# A nanobody against a DUF6504 domain

The target was a DUF6504 domain-containing protein from an Anaerolineae bacterium.

Target sequence: MTDIEYFNDPIALMVTINAMGEVSPRQFDWRDQQYTIVSVGRQWQTEDGRHVLVEIPNGDRFELHLDRADLRWRIIKAWRTLAAV

Starting nanobody (VHH), 122 residues: QVQLQESGGGLVQAGGSLRLSCAASGTITKIYIMGWYRQAPGKERELVASITSGGSTDYADSVKGRFTISRDNAKNTVYLQMNSLKPEDTAVYYCAVLVTQWRGGLVLENYWGQGTQVTVSS

Backbone model:
Amino acid sequence: MTDIEYFNDPIALMVTINAMGEVSPRQFDWRDQQYTIVSVGRQWQTEDGRHVLVEIPNGDRFELHLDRADLRWRIIKAWRTLAAV
Amino acid sequence: QVQLQESGGGLVQAGGSLRLSCAASGTITKIYIMGWYRQAPGKERELVASITSGGSTDYADSVKGRFTISRDNAKNTVYLQMNSLKPEDTAVYYCAVLVTQWRGGLVLENYWGQGTQVTVSS
Repeated sequence: MTDIEYFNDPIALMVTINAMGEVSPRQFDWRDQQYTIVSVGRQWQTEDGRHVLVEIPNGDRFELHLDRADLRWRIIKAWRTLAAV
Repeated sequence: QVQLQESGGGLVQAGGSLRLSCAASGTITKIYIMGWYRQAPGKERELVASITSGGSTDYADSVKGRFTISRDNAKNTVYLQMNSLKPEDTAVYYCAVLVTQWRGGLVLENYWGQGTQVTVSS
């Protein structure tokens, strides 16, 4: 079961730069945890900035947002599998 | 670290022009975005214009057609040509950049200038 969670949390975003100078998300720090990005999905622009979908090894997905207003990266949504509590 | 040196602000009459410059220096691997923001007294800071390393631009609706952003990647410098200035353009203008920095890996960080005053008299 996957719920959509909403946030507005700033993150530190680690990237790689390829031989063509292109910047790609690699890892983010959120709430004192590090998350390795294994897949970069859809990217799109809105009036509020750039959005990027990313996936971590357990299949959870996050929507990262580069805010137009302050040039900060944030997590704004997550699709996480609820733990089998 | 990254230092931002702004110049070109001042007092100008309505209808006039100014050209702002901002040179970035220090430890710079890649500047992803360069831009100009402004804050008038009693108002929130707002985007004026930004430009990516690939040349894509973003303008606030209030300045489209009057302001032009450009960058010189060799000089790590961003410019804002401001034409047809109006009293409502009066604000402190801030340079901002989004750059990669080494923190045990490459991290995207933003840096902000100290601001330069632009005053447009009627």

Residues are numbered sequentially along each chain, not by an antibody scheme. The site combined a target strand, running from L13 to I17, with a loop and its flanks, from L66 to W73. In the starting design, the binder's CDR3 paired with the strand through backbone hydrogen bonds from L106 and L108. The binder's CDR2 and framework met the loop, where binder D58 formed a salt bridge with target R68, and binder I33, Y37 and N110 gathered around target L71.

Every structure and outcome here came from computational prediction, and none from an experiment.

## The base of CDR3 and the CDR1 loop

Within the binder, V97->I decreased predicted affinity for the target. Valine and isoleucine at this CDR3 position both only grazed target L71, so the extra carbon gained nothing, while binder K30 lost its contact with target I17. The larger side chain may have shifted the neighbouring loops. Valine stayed.

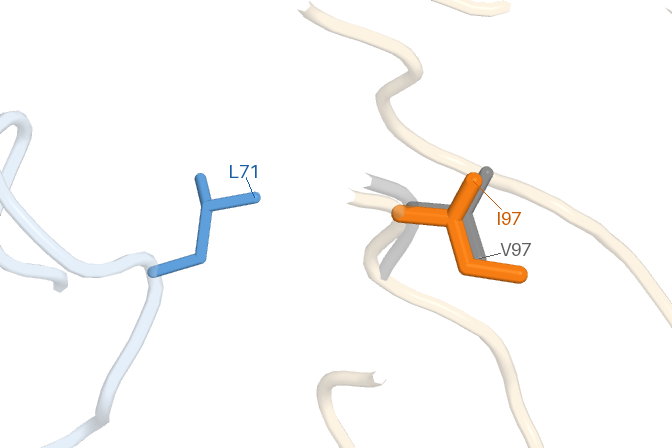
V97->I beside target L71, with the old side chain in gray, the new one in orange and target residues in blue. Here and below, any dashes link polar atoms that lie close in one sampled model; the text goes by what most predictions agree on, which may be fewer bonds.

Y32->L was a probable improvement in modelled binding. The CDR1 tyrosine had made no consistent contact, whereas leucine lay against target V23, and binder L108 gained a contact with target L13. A compact aliphatic group plausibly suited this nonpolar spot better than a phenol ring. This candidate became the best design so far.

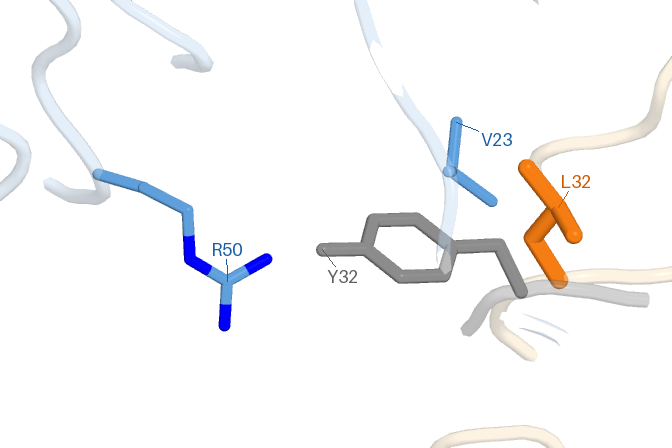
Y32->L with target V23 and R50.

## CDR3 between the target's strand and loop

N110->S made predicted binding about the same. Serine kept the CDR3 asparagine's contact with target L71 but lost its hydrogen bond to that residue's backbone, which suggested that the bond contributed little. The substitution was not kept.

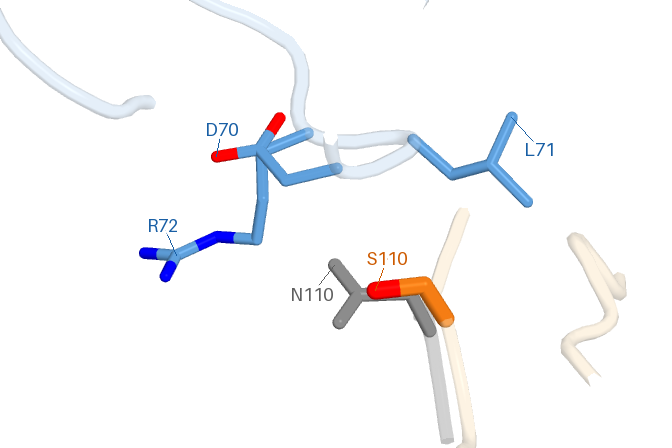
N110->S with target D70, L71 and R72.

The computed outcome of L106->F/N110->R was a loss of binding. Phenylalanine preserved the backbone bond to target V15 and the packing against V15 and I17, and binder T100 gained a contact with I17. Arginine hydrogen-bonded to the backbone of target D70 instead of L71 and lay against L71 and R72, bringing two positive charges together. Repulsion from R72 was a plausible cause, although neither substitution was tested alone. Both were dropped.

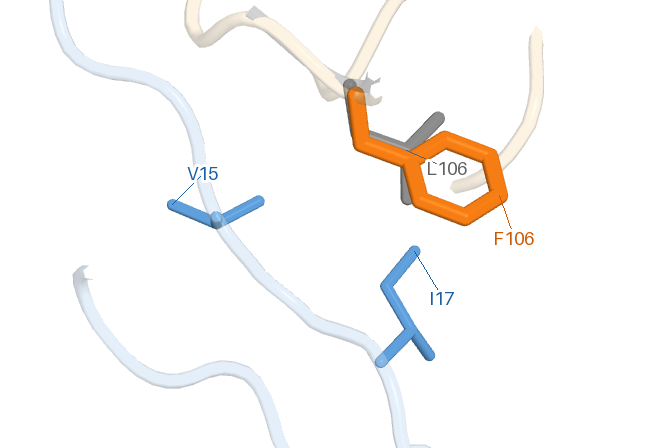
L106->F with target V15 and I17.

According to the structural model, L98->I greatly decreased binding. This CDR3 leucine had rested on target L66. Isoleucine reached both L66 and L71, but binder I33 lost its own contact with L71. The two side chains are isomers, so shape was the likely problem: branching next to the backbone may have disturbed a closely fitted hydrophobic cluster. Leucine stayed.

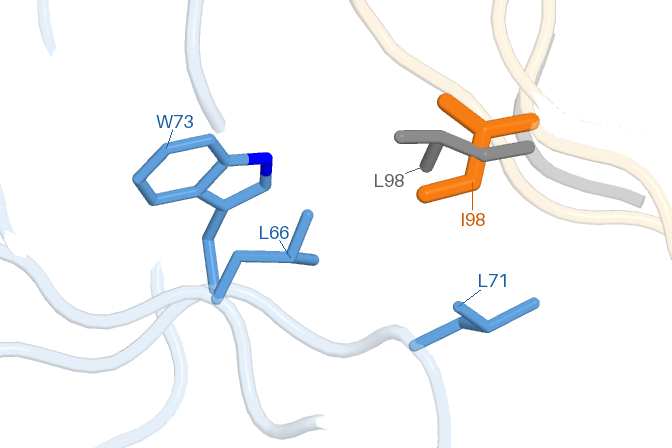
L98->I with target L66, L71 and W73.

The Y59->H/L98->G variant was predicted to be a far weaker binder than the best design so far, and was discarded. The model could not place it reliably on the target, so its contacts could not be read. Previously, binder Y59 in CDR2 had bonded to target R68 through its backbone, and L98 had covered target L66. Glycine would remove that cover and loosen CDR3, but the histidine could also have contributed.

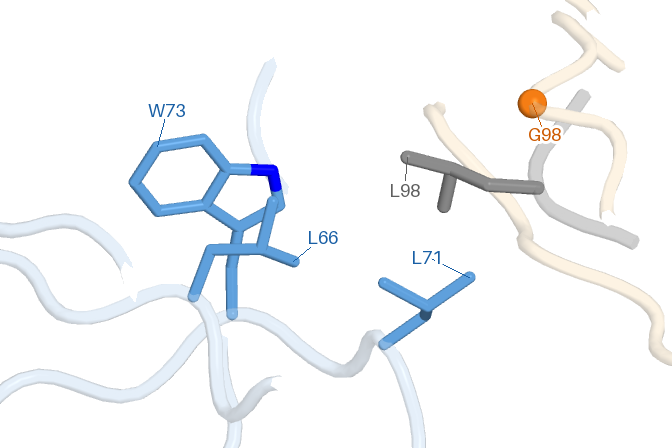
L98->G with target L66, L71 and W73.

L106->I did not appreciably alter predicted affinity and was not kept. Isoleucine retained the backbone bond to target V15 and the contacts with V15 and I17, although binder L108 lost touch with target L13. The exchange of isomers that had been so costly at position 98 was tolerated here.

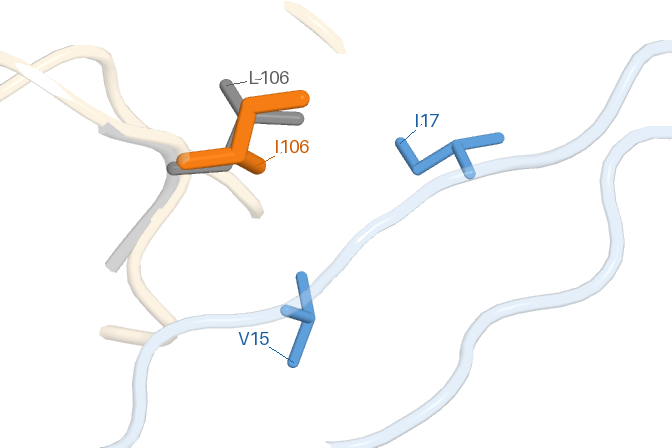
L106->I with target V15 and I17.

## Backbone contacts in CDR2 and CDR3

Y59->F was a probable wash in the model. Both residues hydrogen-bonded to target R68 through the binder's main chain, so removing the tyrosine hydroxyl left that interaction intact. Tyrosine stayed.

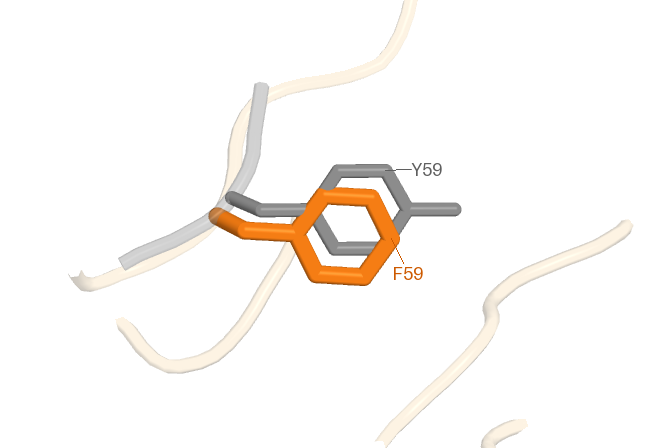
Y59->F, with no target residue near enough to be drawn.

L108->V made predicted binding stronger. Like leucine, valine formed a backbone bond with target L13 and nestled against L13, V15 and W73, so the contacts alone did not explain the gain. Valine favors extended backbone conformations and may have steadied the pairing of CDR3 with the target strand. It joined L32 in the best design so far.

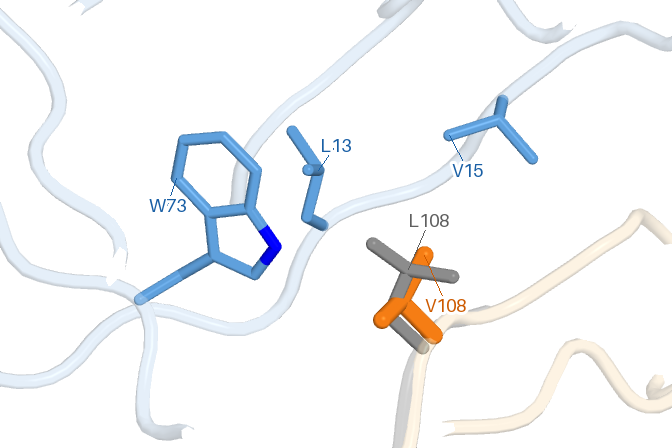
L108->V with target L13, V15 and W73.

When N110->S was tried again on this background, the computed outcome was essentially no change in binding. This time serine kept both the hydrogen bond to the backbone of target L71 and the packing against it. Serine had now matched asparagine with and without that bond, and again it was not adopted.

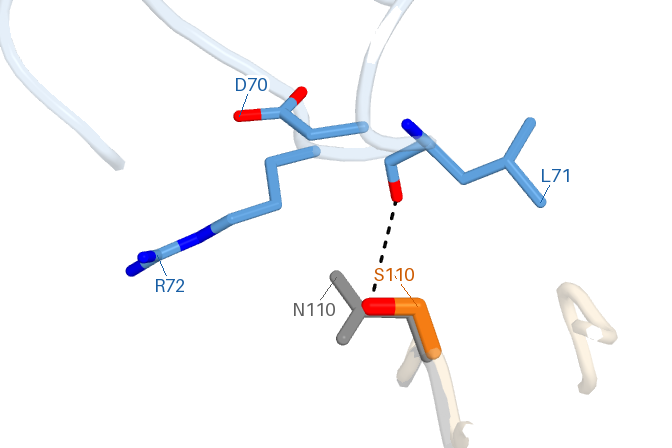
N110->S with target D70, L71 and R72.

## CDR1 and the hydrophobic cluster

According to the model, K30->Q/L98->V sharply decreased binding. In CDR1, glutamine kept the lysine's contact with target I17 but lost its hydrogen bond to the backbone of target G21. Valine at 98 touched target L71 instead of L66, and binder I33 again lost L71. The echo of L98->I suggested that early branching at 98 was unfavorable, although the glutamine's share could not be separated. Neither was kept.

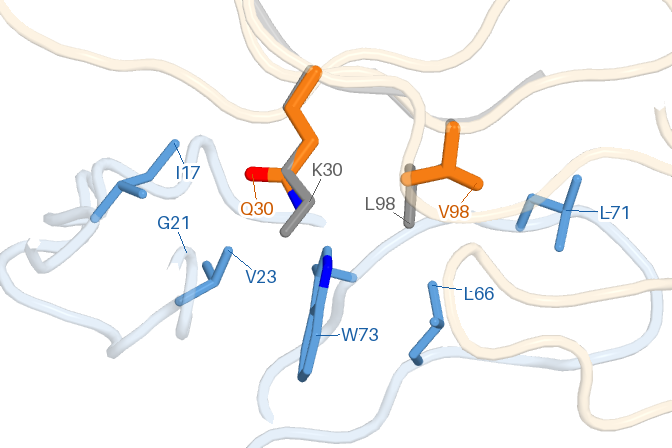
K30->Q/L98->V with target I17, G21, V23, L66, L71 and W73.

The L32->P variant was expected to bind far more weakly than the best design so far. Leucine by then only brushed target V23, and proline made no lasting contact. Farther away, binder V108 lost target L13, and binder N110 lost its bond to target L71. Proline restricts the backbone and lacks an amide hydrogen, so it may have distorted CDR1 and, through it, CDR3. Leucine stayed.

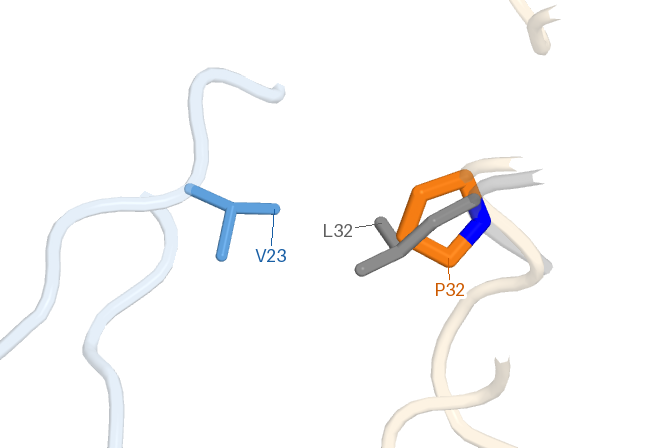
L32->P with target V23.

## CDR2 and the target's arginine

Within the binder, D58->S greatly decreased predicted affinity and was rejected. The CDR2 aspartate had formed the salt bridge with target R68, and with serine the model found no trustworthy arrangement of the complex. A short, neutral side chain cannot supply that charge pairing, which probably helped to anchor the binder on the loop.

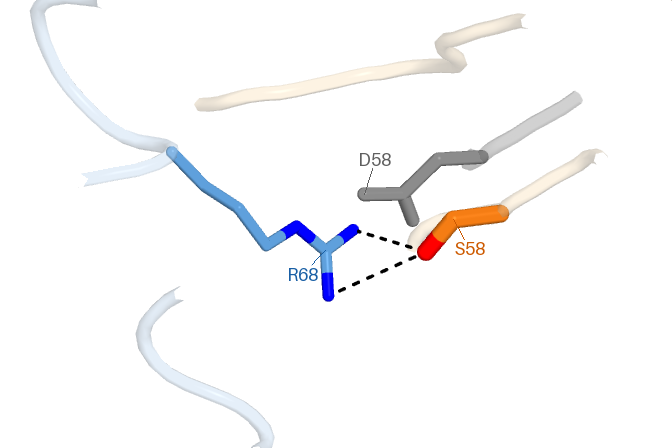
D58->S with target R68.

D58->L/L106->I was a probable impairment of modelled binding. Leucine at 58 lay against target R68 without a salt bridge, and binder Y37 lost its contact with target L71. Isoleucine at 106 kept the contacts with target V15 and I17. Because L106->I alone had been neutral on an earlier background, the missing charge was the likelier cause. Leucine's packing may have compensated in part, as the loss was smaller than with serine. Both substitutions were dropped.

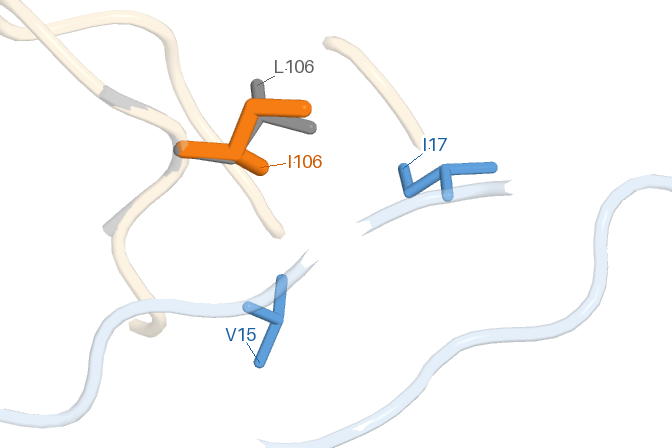
L106->I with target V15 and I17.

S56->G made predicted binding no different, within the margin of the comparison. Neither residue at this CDR2 position engaged the target consistently, so removing the side chain had little to disturb. Serine stayed.

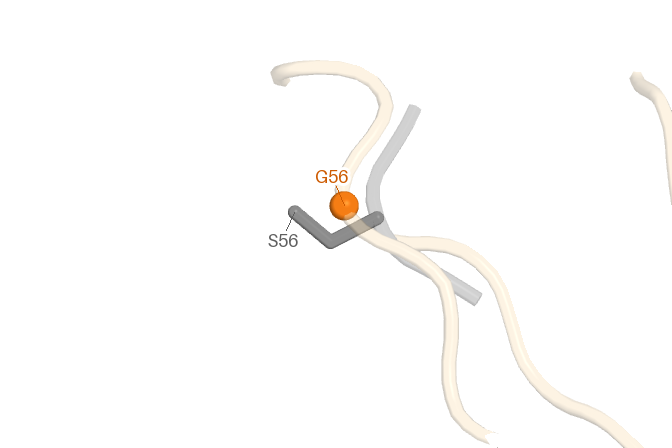
S56->G, with no target residue near enough to be drawn.

## The tip and descending side of CDR3

The computed outcome of T100->V/W102->R was an improvement in binding. Threonine had only skimmed target V15 and I17, whereas valine settled against V15. Neither tryptophan nor arginine at 102 held a contact. Binder K30 meanwhile gained packing against target V23 and lost its bond to target G21. Replacing a hydroxyl with a methyl plausibly suited the nonpolar strand, but neither substitution was isolated. Both entered the best design so far.

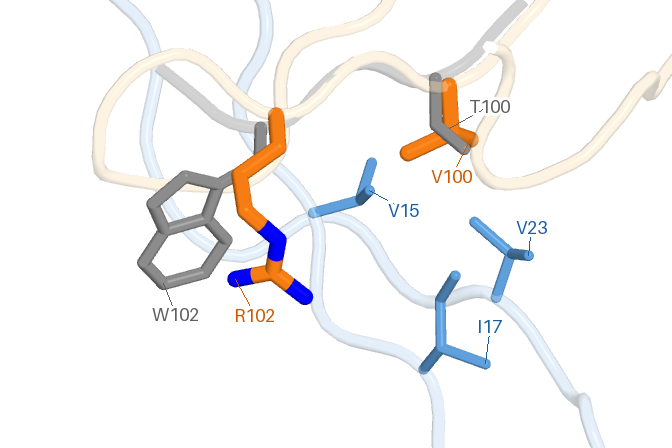
T100->V/W102->R with target V15, I17 and V23.

According to the structural model, L106->Y left binding about the same. Tyrosine preserved the backbone bond to target V15 and the packing against V15 and I17, as phenylalanine and isoleucine had. The position apparently had room for a ring but gained nothing from one. Leucine stayed.

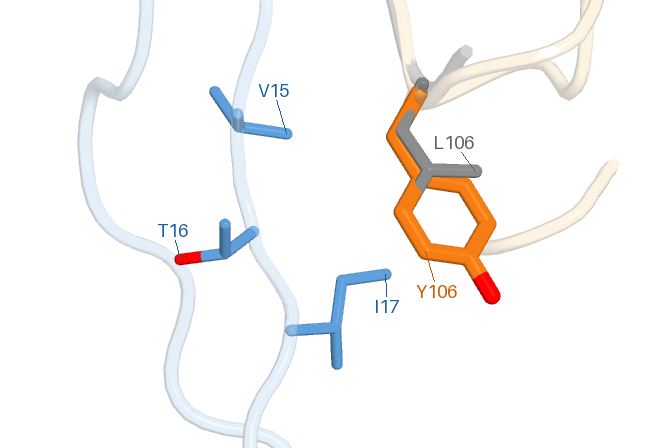
L106->Y with target V15, T16 and I17.

The N110->V variant was much like the best design so far in predicted binding, and was not kept. Valine exchanged the hydrogen bond to the backbone of target L71 for packing against that residue. Small polar and small nonpolar side chains thus seemed about equally acceptable here.

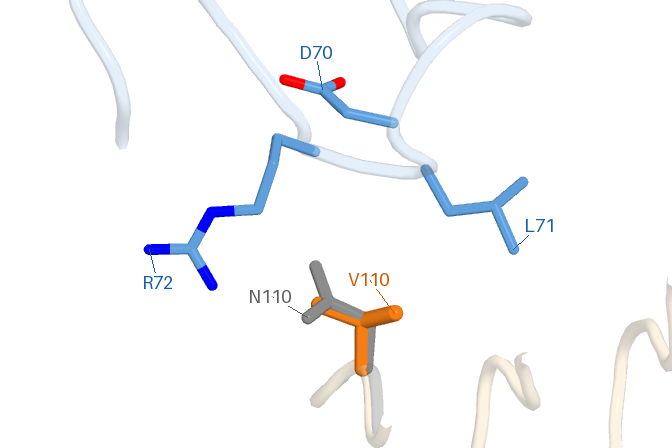
N110->V with target D70, L71 and R72.

## The design and its target

The best design overall carried Y32->L/T100->V/W102->R/L108->V. It was predicted to bind far better than the starting nanobody, with a confidently modelled interface in which binder V107 also lay against target M14.

Final sequence: QVQLQESGGGLVQAGGSLRLSCAASGTITKILIMGWYRQAPGKERELVASITSGGSTDYADSVKGRFTISRDNAKNTVYLQMNSLKPEDTAVYYCAVLVVQRRGGLVVENYWGQGTQVTVSS

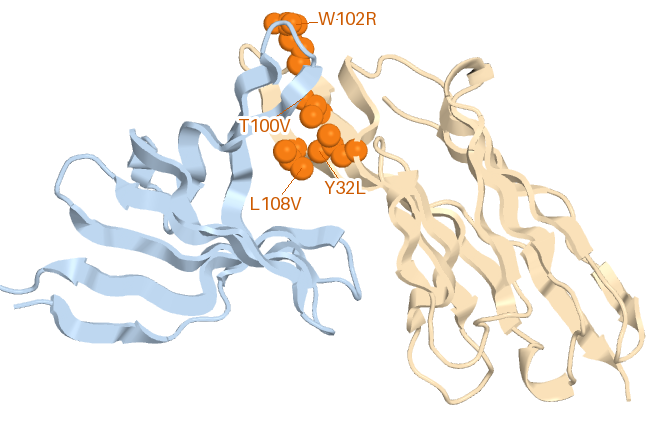
The final complex, with the target in pale blue, the binder in pale orange and the side chains that differ from the start as orange spheres.

On the target strand, the predictions favored backbone pairing from binder positions 106 and 108 to target V15 and L13, supported by nonpolar side chains. Valine was preferred to leucine at 108, while 106 accepted leucine, isoleucine or tyrosine. Valine at 100 was favored together with arginine at 102. In CDR1, leucine at 32 suited the surface near target V23.

Around the target loop, the predictions favored aspartate at binder position 58, opposite target R68, and leucine at 98, against target L66 and L71. Binder I33, Y37, L47 and W112 completed this surface, although they were never varied. Position 59 accepted tyrosine or phenylalanine, and 110 accepted asparagine, serine or valine.

The predictions argued against removing the negative charge at 58, introducing proline at 32, enlarging 97 to isoleucine, or placing isoleucine at 98. On the less certain evidence of paired substitutions, they also disfavored valine or glycine at 98 and a positive charge at 110, next to target R72.